# Reshaping a nanobody against a Paraburkholderia DUF6984 protein

The surface this nanobody covers on its target, a DUF6984 family protein from Paraburkholderia, combines β-strands with neighbouring loops. The strands display both hydrophobic and charged side chains.

Target sequence: MLRQLTEGETAFIRQIASRLEPADGERLLSDLACARAESQLEDGSLVHFYLDGYVRPAHVGQHTFPFEGRLTDADGAAVCVLLFADPGNRLLELEFLRWADGYLQGPDWATLQIVVKPSPL

Starting nanobody: QVQLQESGGGLVQAGGSLRLSCAASGRDFDRLTIGWFRQAPGKEREFVAAVKIIIGKTYYADSVKGRFTISRDNAKNTVFLQMNSLKPEDTAVYYCAGYSGNRYVYNEEDYEYWGKGTQVTVSS

In silico complex, binder last:
Amino acid sequence: MLRQLTEGETAFIRQIASRLEPADGERLLSDLACARAESQLEDGSLVHFYLDGYVRPAHVGQHTFPFEGRLTDADGAAVCVLLFADPGNRLLELEFLRWADGYLQGPDWATLQIVVKPSPL
Amino acid sequence: QVQLQESGGGLVQAGGSLRLSCAASGRDFDRLTIGWFRQAPGKEREFVAAVKIIIGKTYYADSVKGRFTISRDNAKNTVFLQMNSLKPEDTAVYYCAGYSGNRYVYNEEDYEYWGKGTQVTVSS
């Protein structure tokens, strides 16, 4: 079911936009203004964004924005939240990744800290 | 939509080393958890090791901690299992497996994608 973004989702995206080069940040904020969301997994850990009036490029890939969120799940487990863009650099998906075993319980957005995404191992 | 292919199995003497490779094809490699299970003749398939790719978090069965190391090469969409100090008890078919999202890493039923397996035989 398509829905409006939550306050946490919106704030996270705005914070990433403020850290990007100006043109990239403006594009992300424009995407946010026309975005609706749909959770793809029962635990809420994968959210897909639909942008009004935008036809995405052929389904050929994705990349992260160069920042990640770090926050705490309801049970105290560490969580990484990532924001993804499509090949056209348009807002695509948000994903929560738990460090502990098991499903996402309820990430606490009040614990959010934004850091530069580390280099791959 | 993800396909997994193991390689690197074979015969090795006890105390030796072997490195297994799991090449993933398909999209979104960095968003997977990829791991290894093994099945010895007459036994249930058991968890060995896994890595949640994008954040680098690793998981190990107690029986292999300190001897096996899981790692990744994101440029080649490949996960490696370095197996050192091998014992006859490590003899099994080793399967590469994977899933997306947050699931129970130790439970084989949570894994969506499976390779065909590669034989590892450790002689005494």

All structures and binding effects described here are computed, not measured. Residues are numbered sequentially along each chain, without an antibody numbering scheme.

In the starting model, the binder's CDR1 meets target Gln62, Glu93 and Glu95. CDR2 rests on target Leu82, Phe84, Leu97 and Trp99, while CDR3 follows the target from Phe96 to Tyr103. Each step makes substitutions in the current lead, the best design so far, and is compared with it.

## 1. K52L, Y104L and D110G

Binder Lys52 grazes target Leu97 and Arg98, binder Tyr104 rests against target Gly102 and Tyr103, and binder Asp110 just reaches Tyr103. Of the two designs, the current lead is predicted to be by far the better binder.

The variant has no reliable pose. Losing two charges and an aromatic ring may all matter, but their effects cannot be separated.

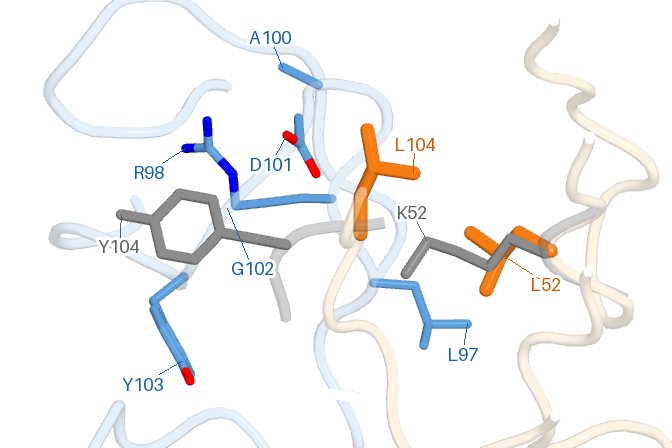
Y104L and K52L, overlaid on the earlier pose near target Leu97, Arg98 and Tyr103, with old side chains gray, new ones orange and target residues blue. In every panel, a dashed line is a polar contact in that particular model; a bond that most other predictions lack is treated as absent in the text.

## 2. R27S, V105H and Y106R

Binder Arg27 leans on target Val60. Binder Val105 and Tyr106 both contact target Asp101, the valine also through a backbone hydrogen bond. Swap in these substitutions and the nanobody ends up a weaker predicted binder, so the current lead stays.

His105 keeps the valine's contacts and adds a hydrogen bond to Asp101, but neither Ser27 nor Arg106 holds steadily to the target. Those losses may outweigh the new bond.

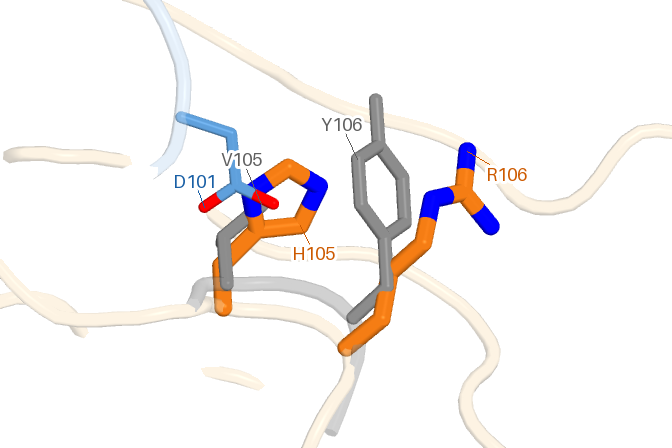
V105H and Y106R beside target Asp101.

## 3. G101S

Binder Gly101, in CDR3, makes only glancing contact with target Leu41 and Glu95. When introduced into this binder, G101S severely impairs predicted binding and is dropped.

No dependable pose emerges. Glycine fits tight spaces and allows backbone angles that other residues resist, so even serine may crowd the site or distort the loop.

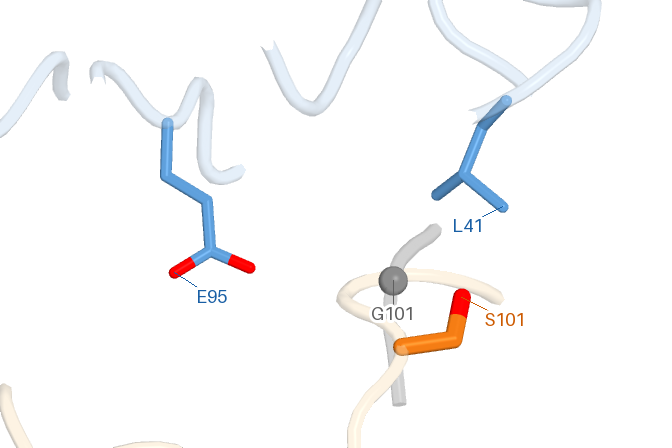
G101S near target Leu41 and Glu95.

## 4. Y106F

Binder Tyr106 lies against target Asp101, and phenylalanine removes only its hydroxyl. In the Y106F variant, predicted recognition of the target is far poorer, and tyrosine stays.

The complex cannot be modelled with confidence. A wholly nonpolar ring may suit the acidic neighbour badly, but the tyrosine shows no hydrogen bond to the target, so the contacts do not explain a loss this large.

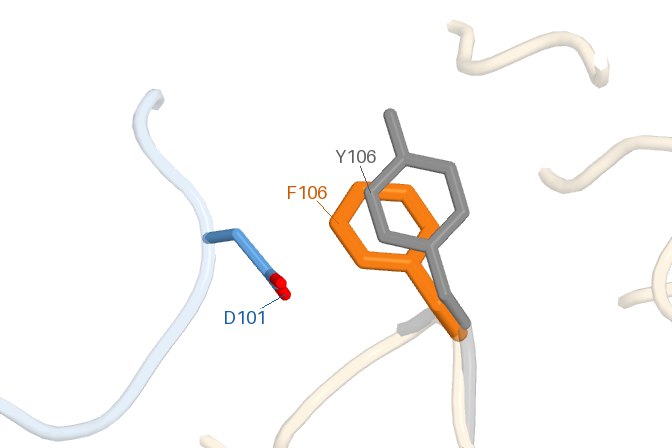
Y106F, overlaid on the earlier pose beside target Asp101.

## 5. D110Y

Binder Asp110, late in CDR3, only brushes target Tyr103. Relative to the current lead, D110Y greatly weakens the modelled association and is set aside.

The variant finds no convincing pose. The ring may be too bulky, or the acid may help organize CDR3. Either way, a faint contact does not mean that a position is free to change.

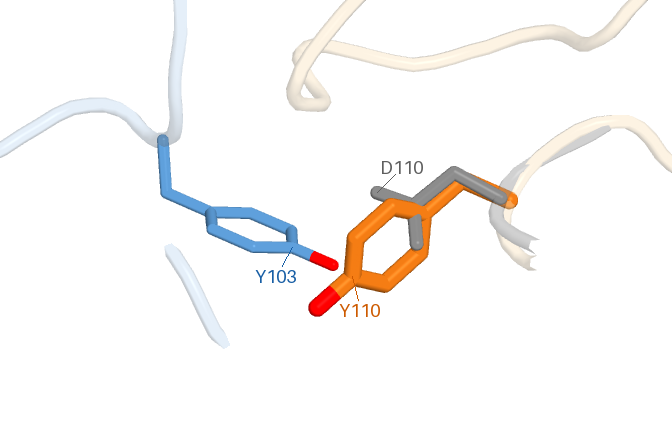
D110Y, overlaid on the earlier pose beside target Tyr103.

## 6. Y59F

Binder Tyr59, in CDR2, hydrogen-bonds to the backbone of target Trp99. Between the current lead and the Y59F variant, the better predicted binder is the variant, which becomes the lead.

Phe59 gives up that bond and settles against target Ala100. Binder Lys52 gains a hydrogen bond to the backbone of target Arg98, while binder Ile54 loses contact with target Leu97. Removing the hydroxyl seems to let CDR2 seat itself more favorably.

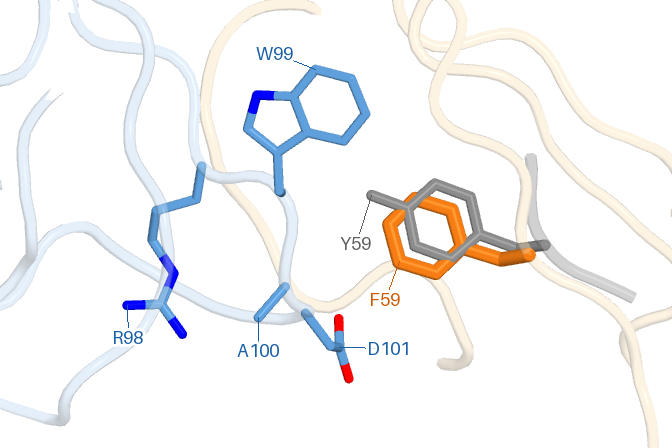
Y59F beside target Arg98, Trp99, Ala100 and Asp101.

## 7. Y104M

Binder Tyr104 covers target Gly102 and Tyr103. Swap in methionine and the nanobody is expected to bind much like the current lead, which is retained.

Met104 touches the same two residues. A flexible side chain can apparently supply this packing without an aromatic ring.

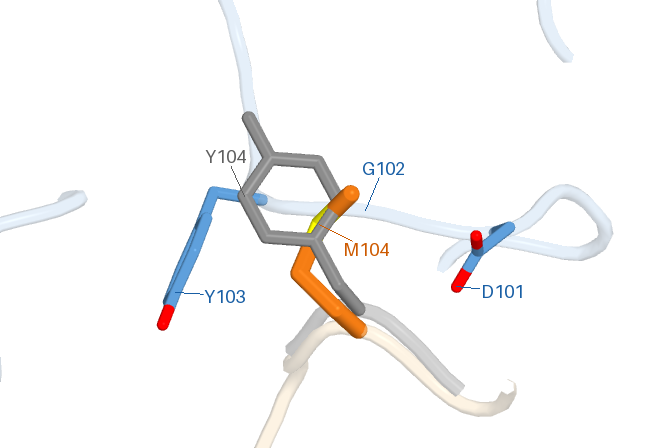
Y104M near target Asp101, Gly102 and Tyr103.

## 8. R31Y and K52Q

Binder Arg31 forms salt bridges with target Glu93 and Glu95, hydrogen-bonds to Gln62, and lies against Gln62 and Phe84. Binder Lys52 bonds to the backbone of target Arg98. Introduced together, R31Y and K52Q sharply impair predicted binding, and neither is kept.

There is no trustworthy pose. Tyrosine cannot balance the paired glutamates as arginine does, which makes R31Y a natural suspect, but K52Q may contribute too.

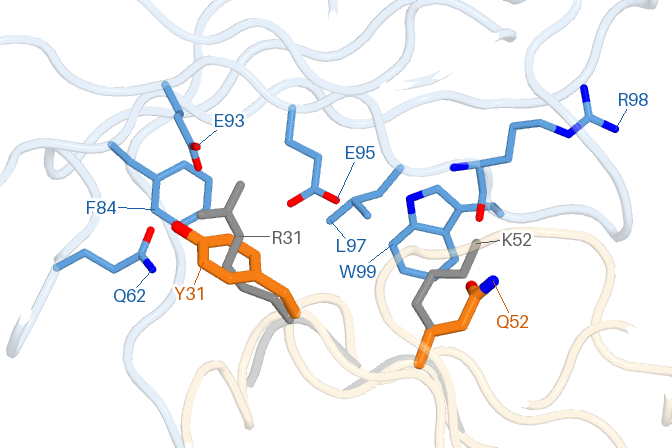
R31Y and K52Q, overlaid on the earlier pose near target Gln62, Glu93, Glu95 and Arg98.

## 9. I54M, Y104R and Y106R

Binder Ile54 contacts target Leu82, Phe84 and Lys117. Binder Tyr104 lies on target Gly102 and Tyr103, and binder Tyr106 on target Asp101. In this variant, predicted recognition is better, and all three substitutions carry forward.

Met54 trades Lys117 for target Thr64 and Leu97 while keeping Leu82 and Phe84, perhaps because an unbranched chain spreads more easily over the strands. Arg104 retains the Tyr103 contact. Arg106 forms a salt bridge with Asp101, which it did not do in step 2, so its neighbours probably matter. No single substitution can take the credit.

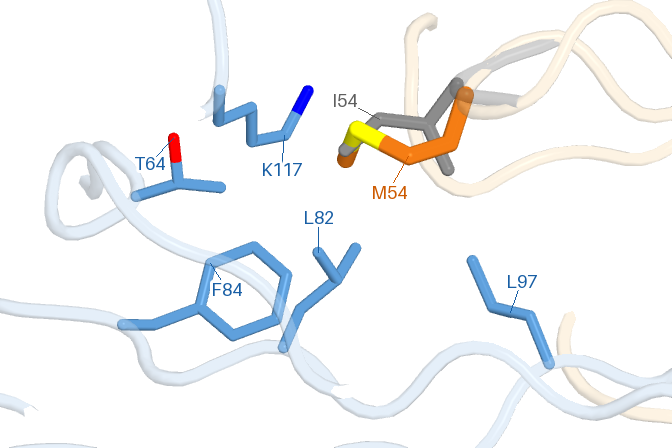
I54M among target Thr64, Leu82, Phe84, Leu97 and Lys117.

## 10. M54A

Binder Met54 spans target Thr64, Leu82, Phe84 and Leu97. Compared with the current lead, M54A greatly weakens the predicted association, so methionine stays.

Ala54 merely skims target Leu82, Leu97 and Lys117. A methyl group is probably too small to cover the hydrophobic patch that isoleucine and methionine both reach.

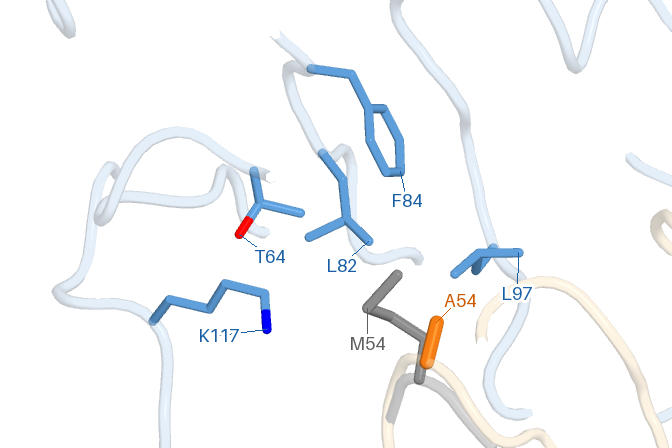
M54A among target Thr64, Leu82, Phe84, Leu97 and Lys117.

## 11. D28S and R106Y

Binder Asp28 hydrogen-bonds to target Gln62, and binder Arg106 pairs with target Asp101. Of the variant and the current lead, neither is the clearly better predicted binder, and the lead is unchanged.

Ser28 preserves the hydrogen bond, while Tyr106 replaces the salt bridge with packing. Unless the two effects cancel, that bridge is probably not the main source of the gain in step 9.

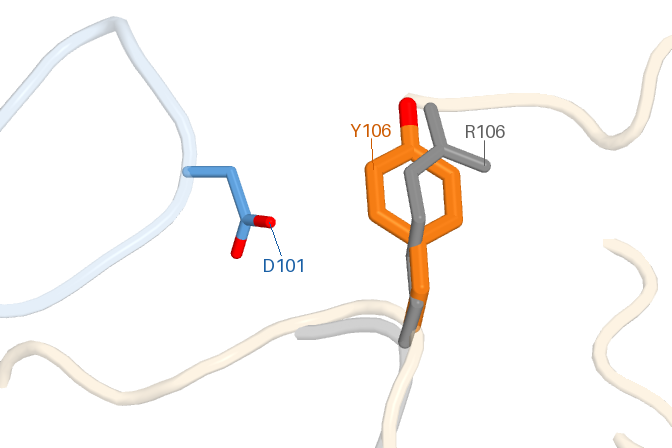
R106Y beside target Asp101.

## 12. V105L and D110E

Binder Val105 contacts target Asp101 and bonds to it through its own backbone. In the current lead, binder Asp110 hydrogen-bonds to target Tyr103. Swap in V105L and D110E and the result is a stronger predicted binder, which takes over as the lead.

Leu105 keeps both valine contacts. Glu110 keeps its hydrogen bond and also rests against Tyr103, while binder Lys52 gains a bond to the backbone of target Ala100. Slightly longer side chains of the same character may improve the fit, though neither is tested alone.

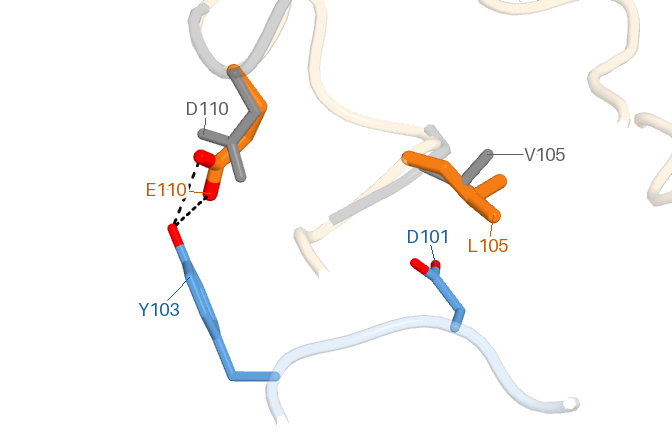
V105L and D110E beside target Asp101 and Tyr103.

## 13. R103K

Binder Arg103 shares a backbone-to-backbone hydrogen bond with target Gly102 and leans on target Tyr103. In this binder, R103K has no appreciable effect on predicted binding and is not adopted.

Lys103 reproduces both contacts, and elsewhere binder Arg27 picks up contact with target Val60. The hydrogen bond uses no side-chain atoms, and either long basic residue seems able to supply the packing.

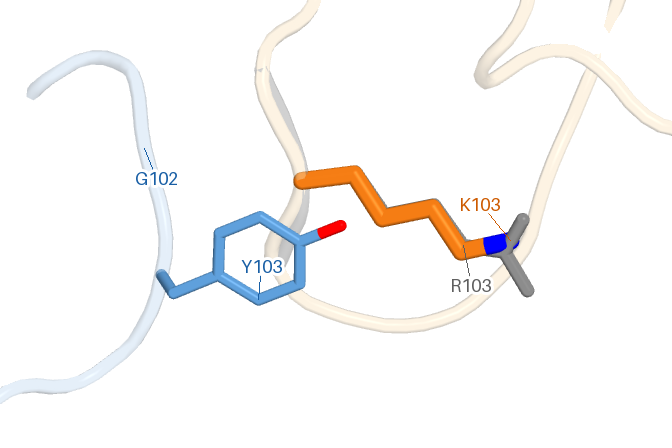
R103K beside target Gly102 and Tyr103.

## 14. N102W

Binder Asn102 hydrogen-bonds to the backbone of target Phe96 and Arg98 and nestles against Arg98 and Tyr103. In the N102W variant, modelled recognition is much poorer, and asparagine stays.

The variant cannot be placed reliably. A large indole probably neither fits this space nor reproduces the small amide's bonds.

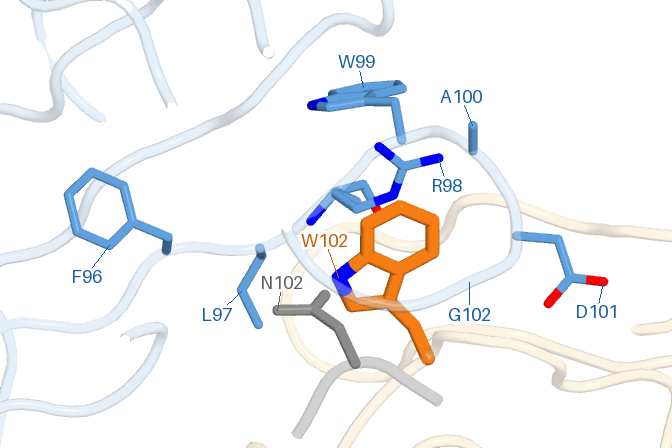
N102W, overlaid on the earlier pose along target Phe96 to Gly102.

## 15. N102I

Isoleucine now replaces the same binder Asn102, with its bonds to the backbone of target Phe96 and Arg98. Relative to the current lead, N102I drastically weakens the computed association and is discarded.

Again no credible pose forms. Isoleucine is much closer to asparagine in size, so bulk alone is an unlikely explanation. Both replacements lack the amide, suggesting that its hydrogen bonds matter.

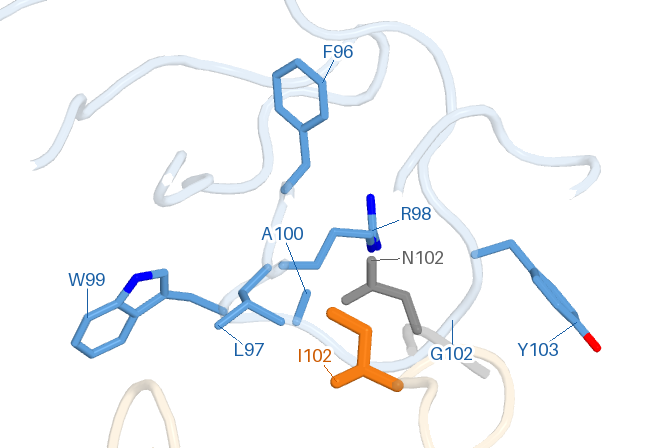
N102I, overlaid on the earlier pose near target Phe96, Arg98 and Tyr103.

## 16. D28L

Binder Asp28, in CDR1, hydrogen-bonds to target Gln62. Neither the D28L variant nor the current lead stands out as the better predicted binder, so aspartate remains.

Leu28 rests against Gln62 without the hydrogen bond. Together with serine in step 11, this suggests a position that accepts varied chemistry.

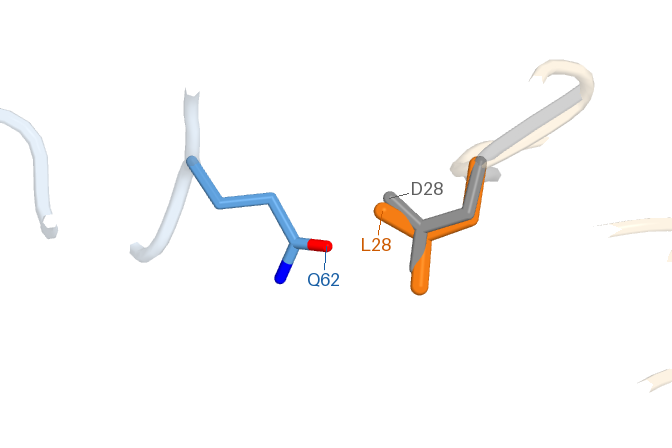
D28L beside target Gln62.

## What this target wants from a binder

The best design is the lead from step 12, carrying I54M, Y59F, Y104R, V105L, Y106R and D110E. Its modelled interface is confident, and it is predicted to bind far better than the starting nanobody.

Final nanobody: QVQLQESGGGLVQAGGSLRLSCAASGRDFDRLTIGWFRQAPGKEREFVAAVKIMIGKTFYADSVKGRFTISRDNAKNTVFLQMNSLKPEDTAVYYCAGYSGNRRLRNEEEYEYWGKGTQVTVSS

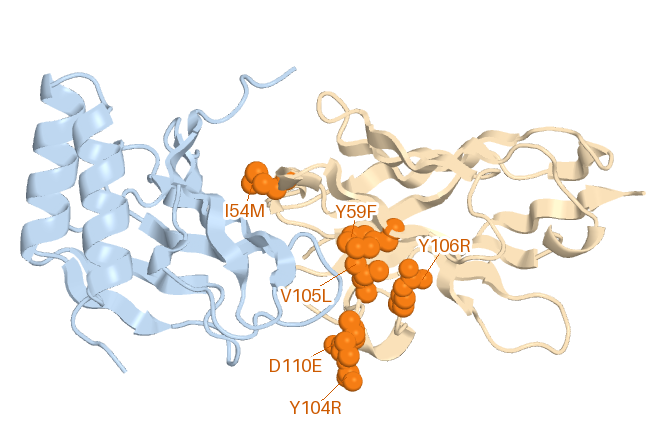
The final complex, with the target pale blue, the binder pale orange and side chains that differ from the start shown as orange spheres.

On the target's strands, the predictions favor a substantial hydrophobic side chain at binder position 54, covering Leu82, Phe84 and Leu97. They also support keeping binder Arg31 opposite Glu93 and Glu95, although it is never changed alone.

Along the target's backbone, they favor binder Asn102 bonding to Phe96 and Arg98, with glycine just before it. Binder Lys52 bonds to target Arg98 and Ala100, and phenylalanine is preferred to tyrosine at nearby binder position 59. Binder Ile55 and Lys57, both untested, cover target Trp99.

Around target Asp101 and Tyr103, the predictions favor binder Leu105 and Glu110 as a pair, with the backbones of binder residues 103 and 105 holding the loop. Binder positions 28, 103 and 104 allow some choice of side chain. Position 106 accepts arginine or tyrosine depending on context, and its salt bridge is not among the final model's main contacts.

The predictions argue against alanine at binder position 54, serine at 101, hydrophobic replacements at 102, phenylalanine at 106 and tyrosine at 110.